The target is the integrase zinc-binding domain-containing protein of Phytophthora, and the sequence used here may be a single domain of it. The site on it is formed by helices, loops and short stretches of strand, and it mixes many charged side chains with some hydrophobic ones.

Target sequence: MDLRDEIVSAYADDAVYTGIVAYLRAPSDEILGALSRNTRNQIDRYHLDGDLLCYNIDKFDAPRVVVPNDDDLRARIIHEFHDSPMGAHLGREKTFAAVSRDFFWPHMYKWVRKWVRTCDTCQ

The binder is an antibody Fv, made of a heavy and a light variable domain.

Starting design: VH: EVQLVESGAEVKKPGSSVKVSCKASGGTFSSYSISWVRQAPGQGLEWMGRILPILRLARYAQKFQGRVTITADESTSTAYMELSSLRSEDTAVYYCARPLSASEPFALAYWGQGTTVTVSS VL: QSALTQPASVSGSLGQSVTISCTGTSSDFGNLEQVSWYQQHPGKAPNLMIYDTNRFSGVSNRFSGSKSGNTASLTISGLQAEDEADYYCSSALNPTSLVFGGGTKLTVL

Predicted starting complex, target first:
Amino acid sequence: MDLRDEIVSAYADDAVYTGIVAYLRAPSDEILGALSRNTRNQIDRYHLDGDLLCYNIDKFDAPRVVVPNDDDLRARIIHEFHDSPMGAHLGREKTFAAVSRDFFWPHMYKWVRKWVRTCDTCQ
Amino acid sequence: EVQLVESGAEVKKPGSSVKVSCKASGGTFSSYSISWVRQAPGQGLEWMGRILPILRLARYAQKFQGRVTITADESTSTAYMELSSLRSEDTAVYYCARPLSASEPFALAYWGQGTTVTVSS
Amino acid sequence: QSALTQPASVSGSLGQSVTISCTGTSSDFGNLEQVSWYQQHPGKAPNLMIYDTNRFSGVSNRFSGSKSGNTASLTISGLQAEDEADYYCSSALNPTSLVFGGGTKLTVL
């Protein structure tokens, strides 16, 4: 199963993102009203690129792919970008920079820090 | 060593499309963005877009939005660039390029040999 | 017109130093980010020389890069005949997009 397909299928199991995806696919006042206040306030930051949910941190910045709250998916992404050159074990900042260029999820720096600290290959 | 090998030269008529391939070897493919850069005769380098293979997620320069499609196949470590509705001004050498590392995505360290595309009647 | 401005040509004598500038031309750019420099000889693909202020592997220490605000510079000291080439800067337009300067032809006299 490729990573894109796993991310897309995981939106359905995420309480917040399932609603955002439903709204973006079929906009209506009814669906919008069912979203939380925080989600409604930020709804303009989200769009779909095919089936991928994207988030704009800044209006003038490139959008990031939203990764739902799934420990295995987030860990796989960090791992894929962490296997760069000799900076890996000192490289939580470089790993974060690489992941954050194309991905977004809440508290992502904290997730990267935890992953790097517990990575056996970083010994 | 990282190597990028592009497909052979193409001669095309106006209005047609061209698809250039870029096969990567000697390193990780999926987490490195592959950029496409063209150079018309006697002209400078022009970035066309990039793809992140692990997501099959492409970004395009505004000039090419709507005419270019960049794709990637992880199983063959190959990226593709397709340019449609060709005009004579699309005559150029088309390069693929890979960054030095995932943390330096705009330091294009590895380049293909270039594919000459000629658009003429 | 490129969003990055380079002089069309520069020249220098063997053994001298030259500096090639690269300047962002739009308020949309802000400070230049992730600047790189490429050397291109006729008929060949570009070669990465400098990324930010670091030399790429195998690049002579005669090449150095600097940046201040929206201007980046490539300095080549001890000019040699093989330095005669086209030089391009590049900068991140945003986290996923890149732009090249128009290029500078270096002539070694």
């Amino acid at each position: 199963m490729d990573l894109r397909d796993e991310i897309v299928s995981a939106y359905a199991d995420d309480a917040v993102y399932t609603g955002i995806v439903a709204y973006l696919r079929a906009p209506s006042d009814e669906i919008l009203g069912a979203l939380s206040r925080n989600t409604r306030n930020q709804i303009d930051r989200y769009h779909l690129d095919g089936d991928l949910l994207c988030y704009n941190i800044d209006k003038f910045d490139a959008p990031r792919v939203v990764v739902p709250n799934d420990d295995d998916l987030r860990a796989r992404i960090i791992h894929e970008f962490h296997d760069s050159p000799m900076g890996a074990h000192l490289g939580r900042e470089k790993t974060f920079a690489a992941v954050s260029r194309d991905f977004f999820w809440p508290h992502m720096y904290k997730w990267v820090r935890k992953w790097v600290r517990t990575c056996d290959t970083c010994q | 060593e990282v190597q990028l090998v592009e497909s052979g030269a193409e001669v095309k008529k106006p209005g047609s499309s061209v698809k250039v391939s870029c096969k990567a070897s000697g390193g990780t493919f999926s987490s490195y963005s592959i950029s496409w850069v063209r150079q018309a005769p006697g002209q400078g380098l022009e970035w066309m877009g990039r793809i992140l293979p692990i997501l099959r997620l492409a970004r395009y320069a505004q000039k090419f939005q709507g005419r270019v499609t960049i794709t990637a196949d992880e199983s063959t470590s190959t990226a593709y660039m397709e340019l449609s509705s060709l005009r004579s001004e699309d005559t150029a050498v088309y390069y693929c390029a890979r960054p030095l590392s995932a943390s330096e995505p705009f330091a294009l360290a590895y380049w293909g040999q270039g594919t000459t595309v000629t658009v003429s009647s | 017109q490129s969003a990055l401005t380079q002089p069309a040509s520069v020249s220098g004598s063997l053994g001298q130093s030259v500096t090639i500038s690269c300047t962002g031309t739009s308020s949309d750019f802000g400070n230049l980010e992730q600047v790189s420099w490429y050397q291109q000889h006729p008929g060949k693909a570009p070669n990465l020389m400098i990324y930010d202020t670091n030399r790429f592997s195998g690049v002579s220490n005669r090449f150095s890069g600097s940046k201040s605000g929206n201007t980046a510079s490539l300095t080549i000291s001890g000019l040699q005949a093989e330095d005669e080439a086209d030089y391009y800067c590049s900068s991140a337009l945003n986290p996923t997009s890149l732009v090249f300067g128009g290029g500078t032809k270096l002539t070694v006299l």

All structures and effects on binding described here are computed, and none has been tested by experiment. Binder residues carry the prefix H: for the heavy chain or L: for the light chain, while target residues have no prefix. Numbering runs sequentially along each chain.

At the start, the heavy chain's CDR-H2 loop makes most of the contacts. H:L52, H:I54 and H:L55 meet hydrophobic target residues, including L3, V65, F81 and F103, while H:R50, H:R56 and H:R59 pair with aspartates. Each trial makes one or more replacements in the baseline, meaning the best design so far, and is judged against it.

Trial 1 is H:R56G. The arginine forms salt bridges with D2 and D5 and lies against R4, despite their like charges. The replacement is predicted to impair binding, so the arginine stays. The variant cannot be placed reliably on the target, which leaves its contacts unknown. Glycine has no side chain to pair with the aspartates and may also loosen the loop.

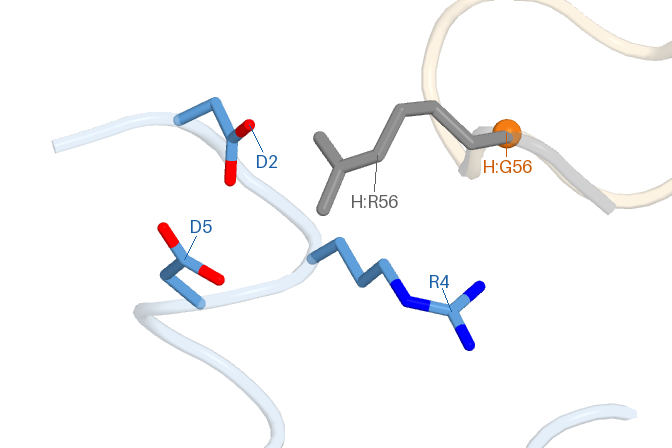
H:R56G beside D2, R4 and D5, with the old side chain in gray, the new residue in orange and target residues in blue. Throughout, dashed lines are the polar contacts of just the one model drawn; the text goes by what most predictions agree on, which may be fewer bonds.

Trial 2 makes L:A92E in CDR-L3, where the alanine has no consistent contact with the target. This is predicted to boost binding, and the variant becomes the baseline. The glutamate forms a salt bridge with R101, probably helping because it has the reach and charge that alanine lacks. Contacts also shift elsewhere, with H:S31 gaining a hydrogen bond to E80 and losing touch with F81.

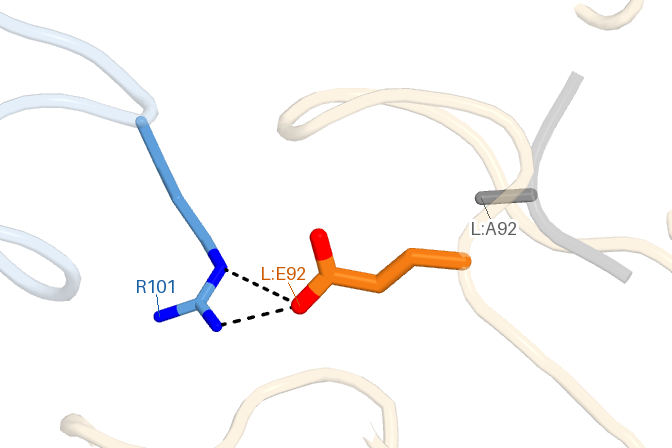
L:A92E with target residue R101.

Trial 3 tests H:L55H. The leucine rests against L3 and F103, and its backbone hydrogen-bonds to R4. Predicted binding is essentially unchanged, and the baseline keeps leucine. Histidine preserves the backbone bond, touches V65 and F103, and adds a hydrogen bond to D102. However, the L3 contact and the salt bridge from H:R56 to D5 disappear, so gains and losses may cancel.

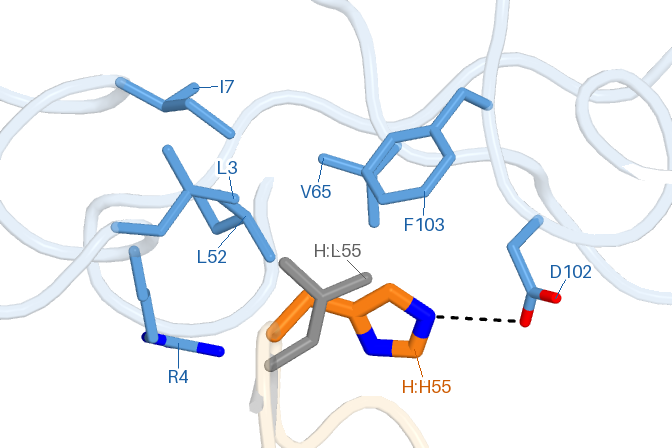
H:L55H among target residues including L3, R4, V65, D102 and F103.

In trial 4, L:S97T replaces a CDR-L3 serine that makes no lasting contact. The variant is about level by the score and is not carried forward. Threonine does not engage the target either, which likely explains why its extra methyl group matters so little.

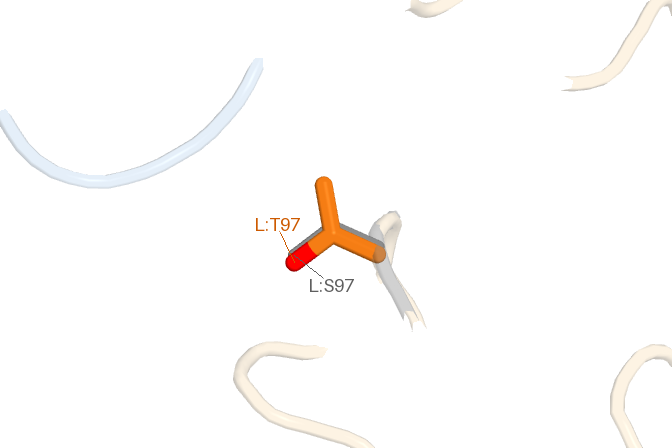
L:S97T, with no target residue near enough to be drawn.

Trial 5 combines H:E104N+L:N94S. The glutamate, in CDR-H3, has no regular partner on the target, while the asparagine, in CDR-L3, leans on D61. Together they are predicted to improve binding, and both enter the baseline. H:N104 still makes no steady contact, but L:S94 hydrogen-bonds to D61. The short hydroxyl side chain may suit that carboxylate, and shedding a negative charge may help at an acid-rich site. Since neither replacement is tried alone, neither can take the credit.

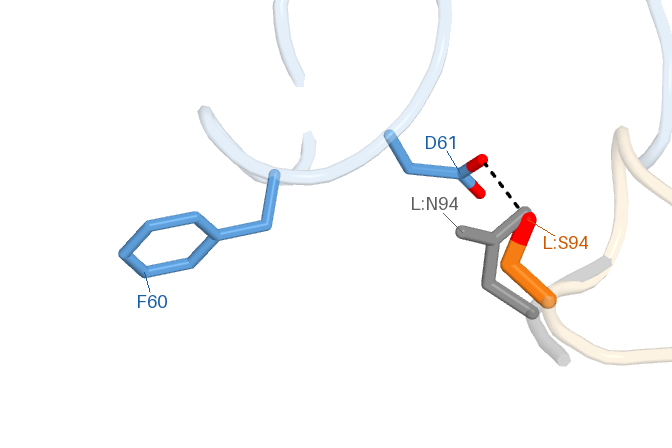
L:N94S with F60 and D61 of the target.

Trial 6 is H:L55R, replacing a leucine that now touches L3, R4 and F103 and retains its backbone bond to R4. By the score the variant is far inferior, and it is set aside. Modeling gives no dependable arrangement of the complex. A plausible reason is that a long, positive side chain fits poorly on a hydrophobic patch bordered by the positive R4.

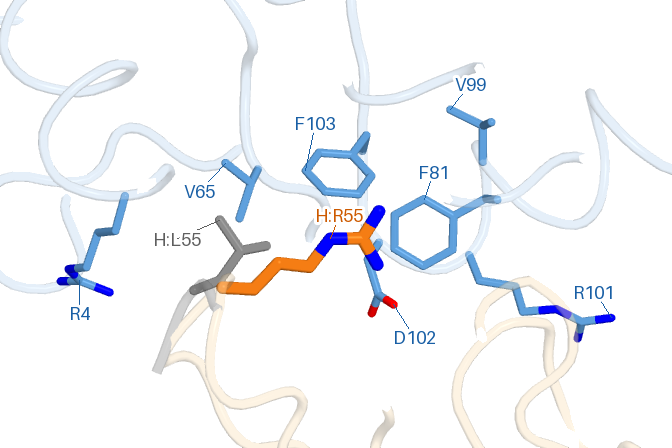
H:L55R overlaid on the baseline's pose, near residues including R4, V65, D102 and F103.

Trial 7 introduces H:A102L in CDR-H3, where the alanine sits against F81. It is predicted to diminish binding sharply, so alanine remains. Leucine still touches F81, but H:S31 loses both its hydrogen bond and its packing with E80, even as some packing appears elsewhere. The added bulk may push the binder into a less favorable position.

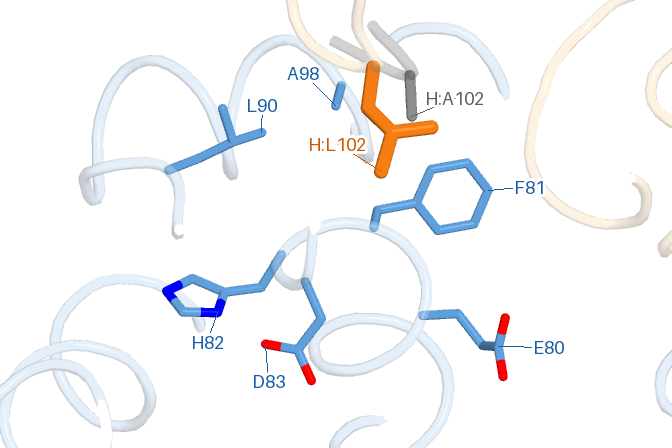
H:A102L near residues including E80, F81 and D83, with the baseline overlaid on the variant's pose.

Trial 8 changes the next residue with H:S103V. This serine hydrogen-bonds to the backbone of D83. The replacement is predicted to impair binding greatly and is dropped. Valine contacts L90, K94 and A98, but the D83 bond is gone, as are the bond from H:S31 to E80 and the contacts of H:L100 and L:Y51 with P85. The new packing apparently cannot make up for a hydroxyl that helps position the loop.

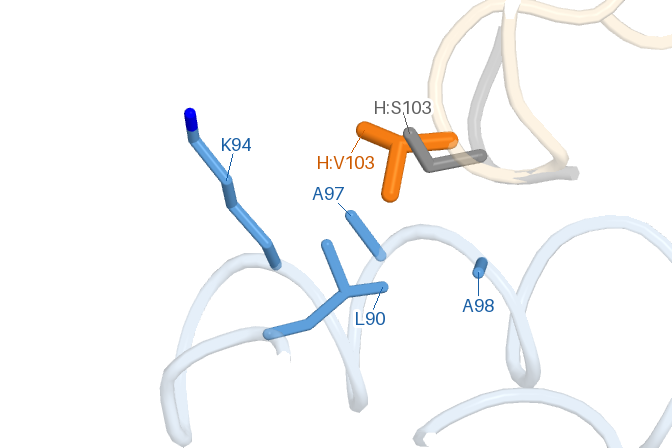
H:S103V with L90, K94, A97 and A98, the baseline being overlaid on the variant's pose.

Trial 9 pairs H:L55D+H:R59I. The leucine contacts L3, R4 and F103. In the current baseline, the arginine lies against A62, hydrogen-bonds to the backbone of P63 and forms a salt bridge with D102. The pair is predicted to diminish binding severely, and the baseline stands. No trustworthy pose emerges. Aspartate would put a charge on hydrophobic surface, and isoleucine cannot reproduce the arginine's polar bonds, so either or both could be responsible.

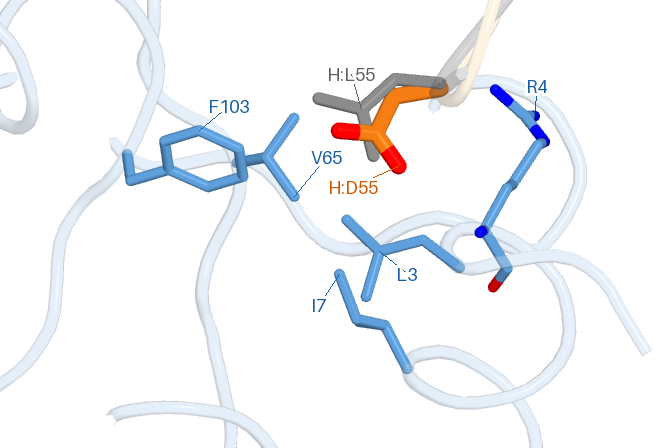
H:L55D overlaid on the baseline's pose, with L3, R4, I7, V65 and F103.

Trial 10 makes H:L55I+H:R59L, replacing the same leucine beside F103 and the same arginine paired with D102. This variant is also far inferior by the score and is not kept. Its placement is again uncertain. Because H:I55 remains hydrophobic, suspicion falls on the loss of the arginine. Yet isoleucine branches closer to the backbone than leucine and could itself fit badly, and the trial cannot separate these effects.

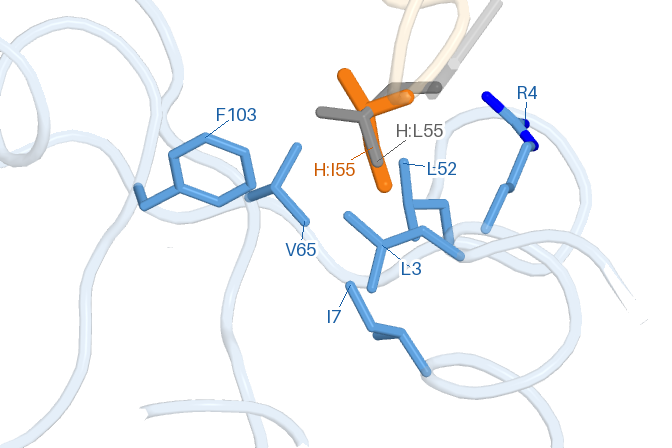
H:L55I among residues including L3, R4, V65 and F103.

Trial 11 applies L:E92L to the glutamate that pairs with R101. The replacement is predicted to impair binding heavily, so glutamate stays. Leucine only grazes R101, and L:T96 loses its hydrogen bond to the backbone of A62. With both alanine and leucine ranking below glutamate, the position appears to need negative charge more than size.

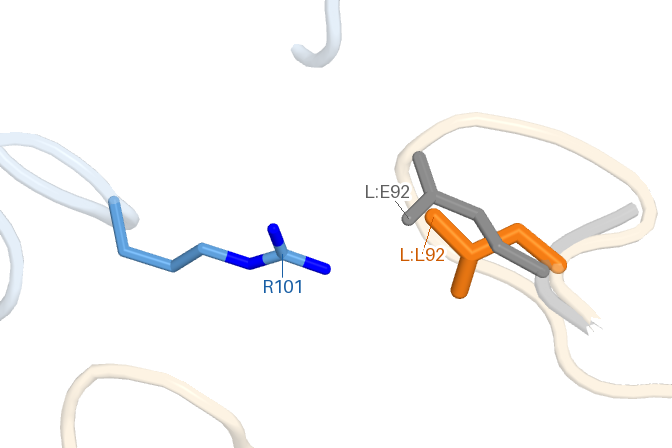
L:E92L beside R101, with the baseline overlaid on the variant's pose.

Trial 12 is H:I54M in CDR-H2, where the isoleucine touches L3. The variant is superior by the score and becomes the baseline. Methionine keeps the L3 contact and also reaches F81, while its backbone forms a hydrogen bond with the backbone of R4. Its longer, unbranched side chain probably spans the hydrophobic surface more easily and lets the main chain settle against the target.

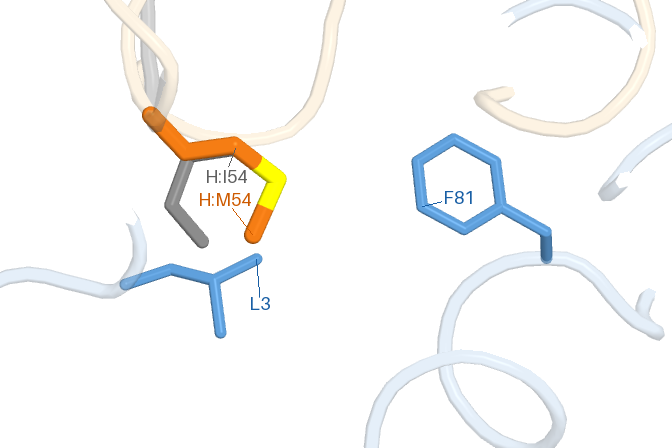
H:I54M with target residues L3 and F81.

Trial 13 tests H:S31M in CDR-H1. The serine sits against E80 and hydrogen-bonds to it. This replacement is predicted to diminish binding greatly, and serine is retained. Methionine makes only faint contact with E80. The likely cause is that a long, nonpolar side chain cannot stand in for a small hydrogen-bond donor next to a carboxylate.

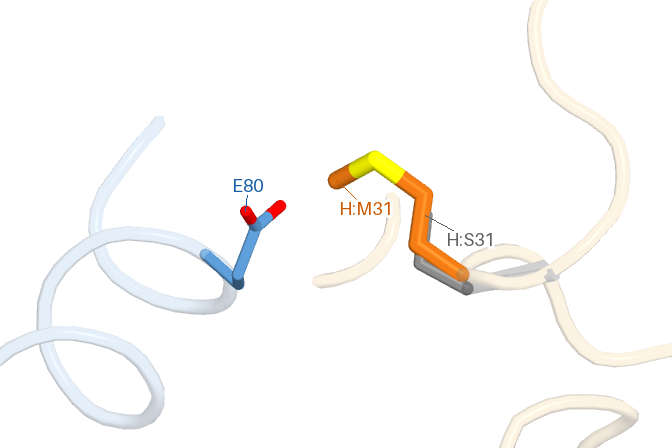
H:S31M with target residue E80.

Trial 14 makes H:L55Y. In this baseline the leucine contacts V65 and F103, with its backbone bonded to R4. Tyrosine is predicted to impair binding, so leucine stays. The new residue touches L3, I7 and F103 and keeps the R4 bond, but neighboring H:M54 loses its own backbone bond to R4 and its contact with F81. The ring, larger than the tolerated histidine, seems to make room at its neighbor's expense.

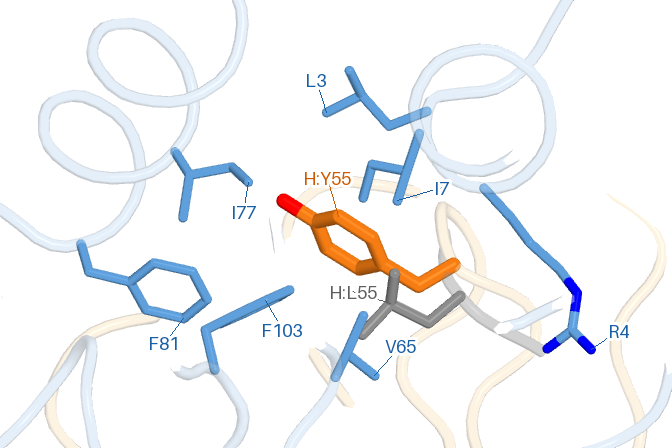
H:L55Y among residues including L3, R4, I7, F81 and F103.

The best design overall is the baseline set in trial 12. It carries H:I54M+H:E104N+L:A92E+L:N94S and is far superior to the start by the score, with a confidently modeled interface.

Final design: VH: EVQLVESGAEVKKPGSSVKVSCKASGGTFSSYSISWVRQAPGQGLEWMGRILPMLRLARYAQKFQGRVTITADESTSTAYMELSSLRSEDTAVYYCARPLSASNPFALAYWGQGTTVTVSS VL: QSALTQPASVSGSLGQSVTISCTGTSSDFGNLEQVSWYQQHPGKAPNLMIYDTNRFSGVSNRFSGSKSGNTASLTISGLQAEDEADYYCSSELSPTSLVFGGGTKLTVL

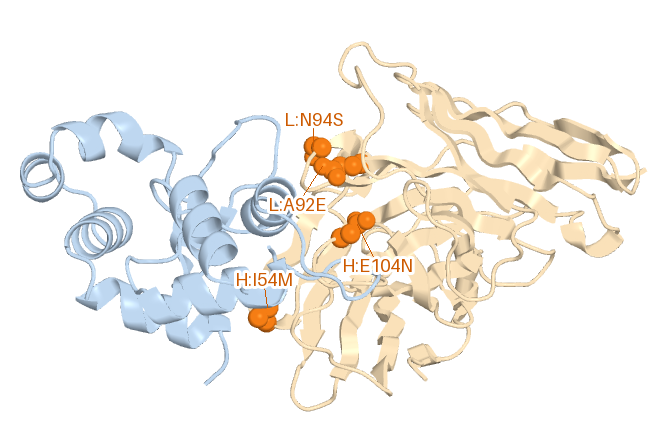
The whole final complex, with the target in pale blue, the binder in pale orange and the side chains that differ from the start as orange spheres.

Against this target, the predictions favor a closely fitted hydrophobic center with matched charges around it. On the patch formed by L3, V65, F81 and F103, they prefer flexible H:M54 beside medium-sized H:L55, where histidine is also tolerated. Arginines face the nearby acids, with H:R56 at D2 and D5, and H:R50 and H:R59 at D102, although H:R50 is never varied and H:R59 never alone. In the light chain, acidic L:E92 complements R101.

Elsewhere the predictions favor small side chains: H:A102 against F81, and hydrogen-bonding serines at H:S31 for E80 and H:S103 for the backbone of D83. L:S94 at D61 fits this pattern, though it is tested only together with H:N104. They disfavor arginine or tyrosine in place of H:L55, the removal of the salt bridges at H:R56 or L:E92, and larger hydrophobic residues at H:S31, H:A102 or H:S103, even when these bring new packing.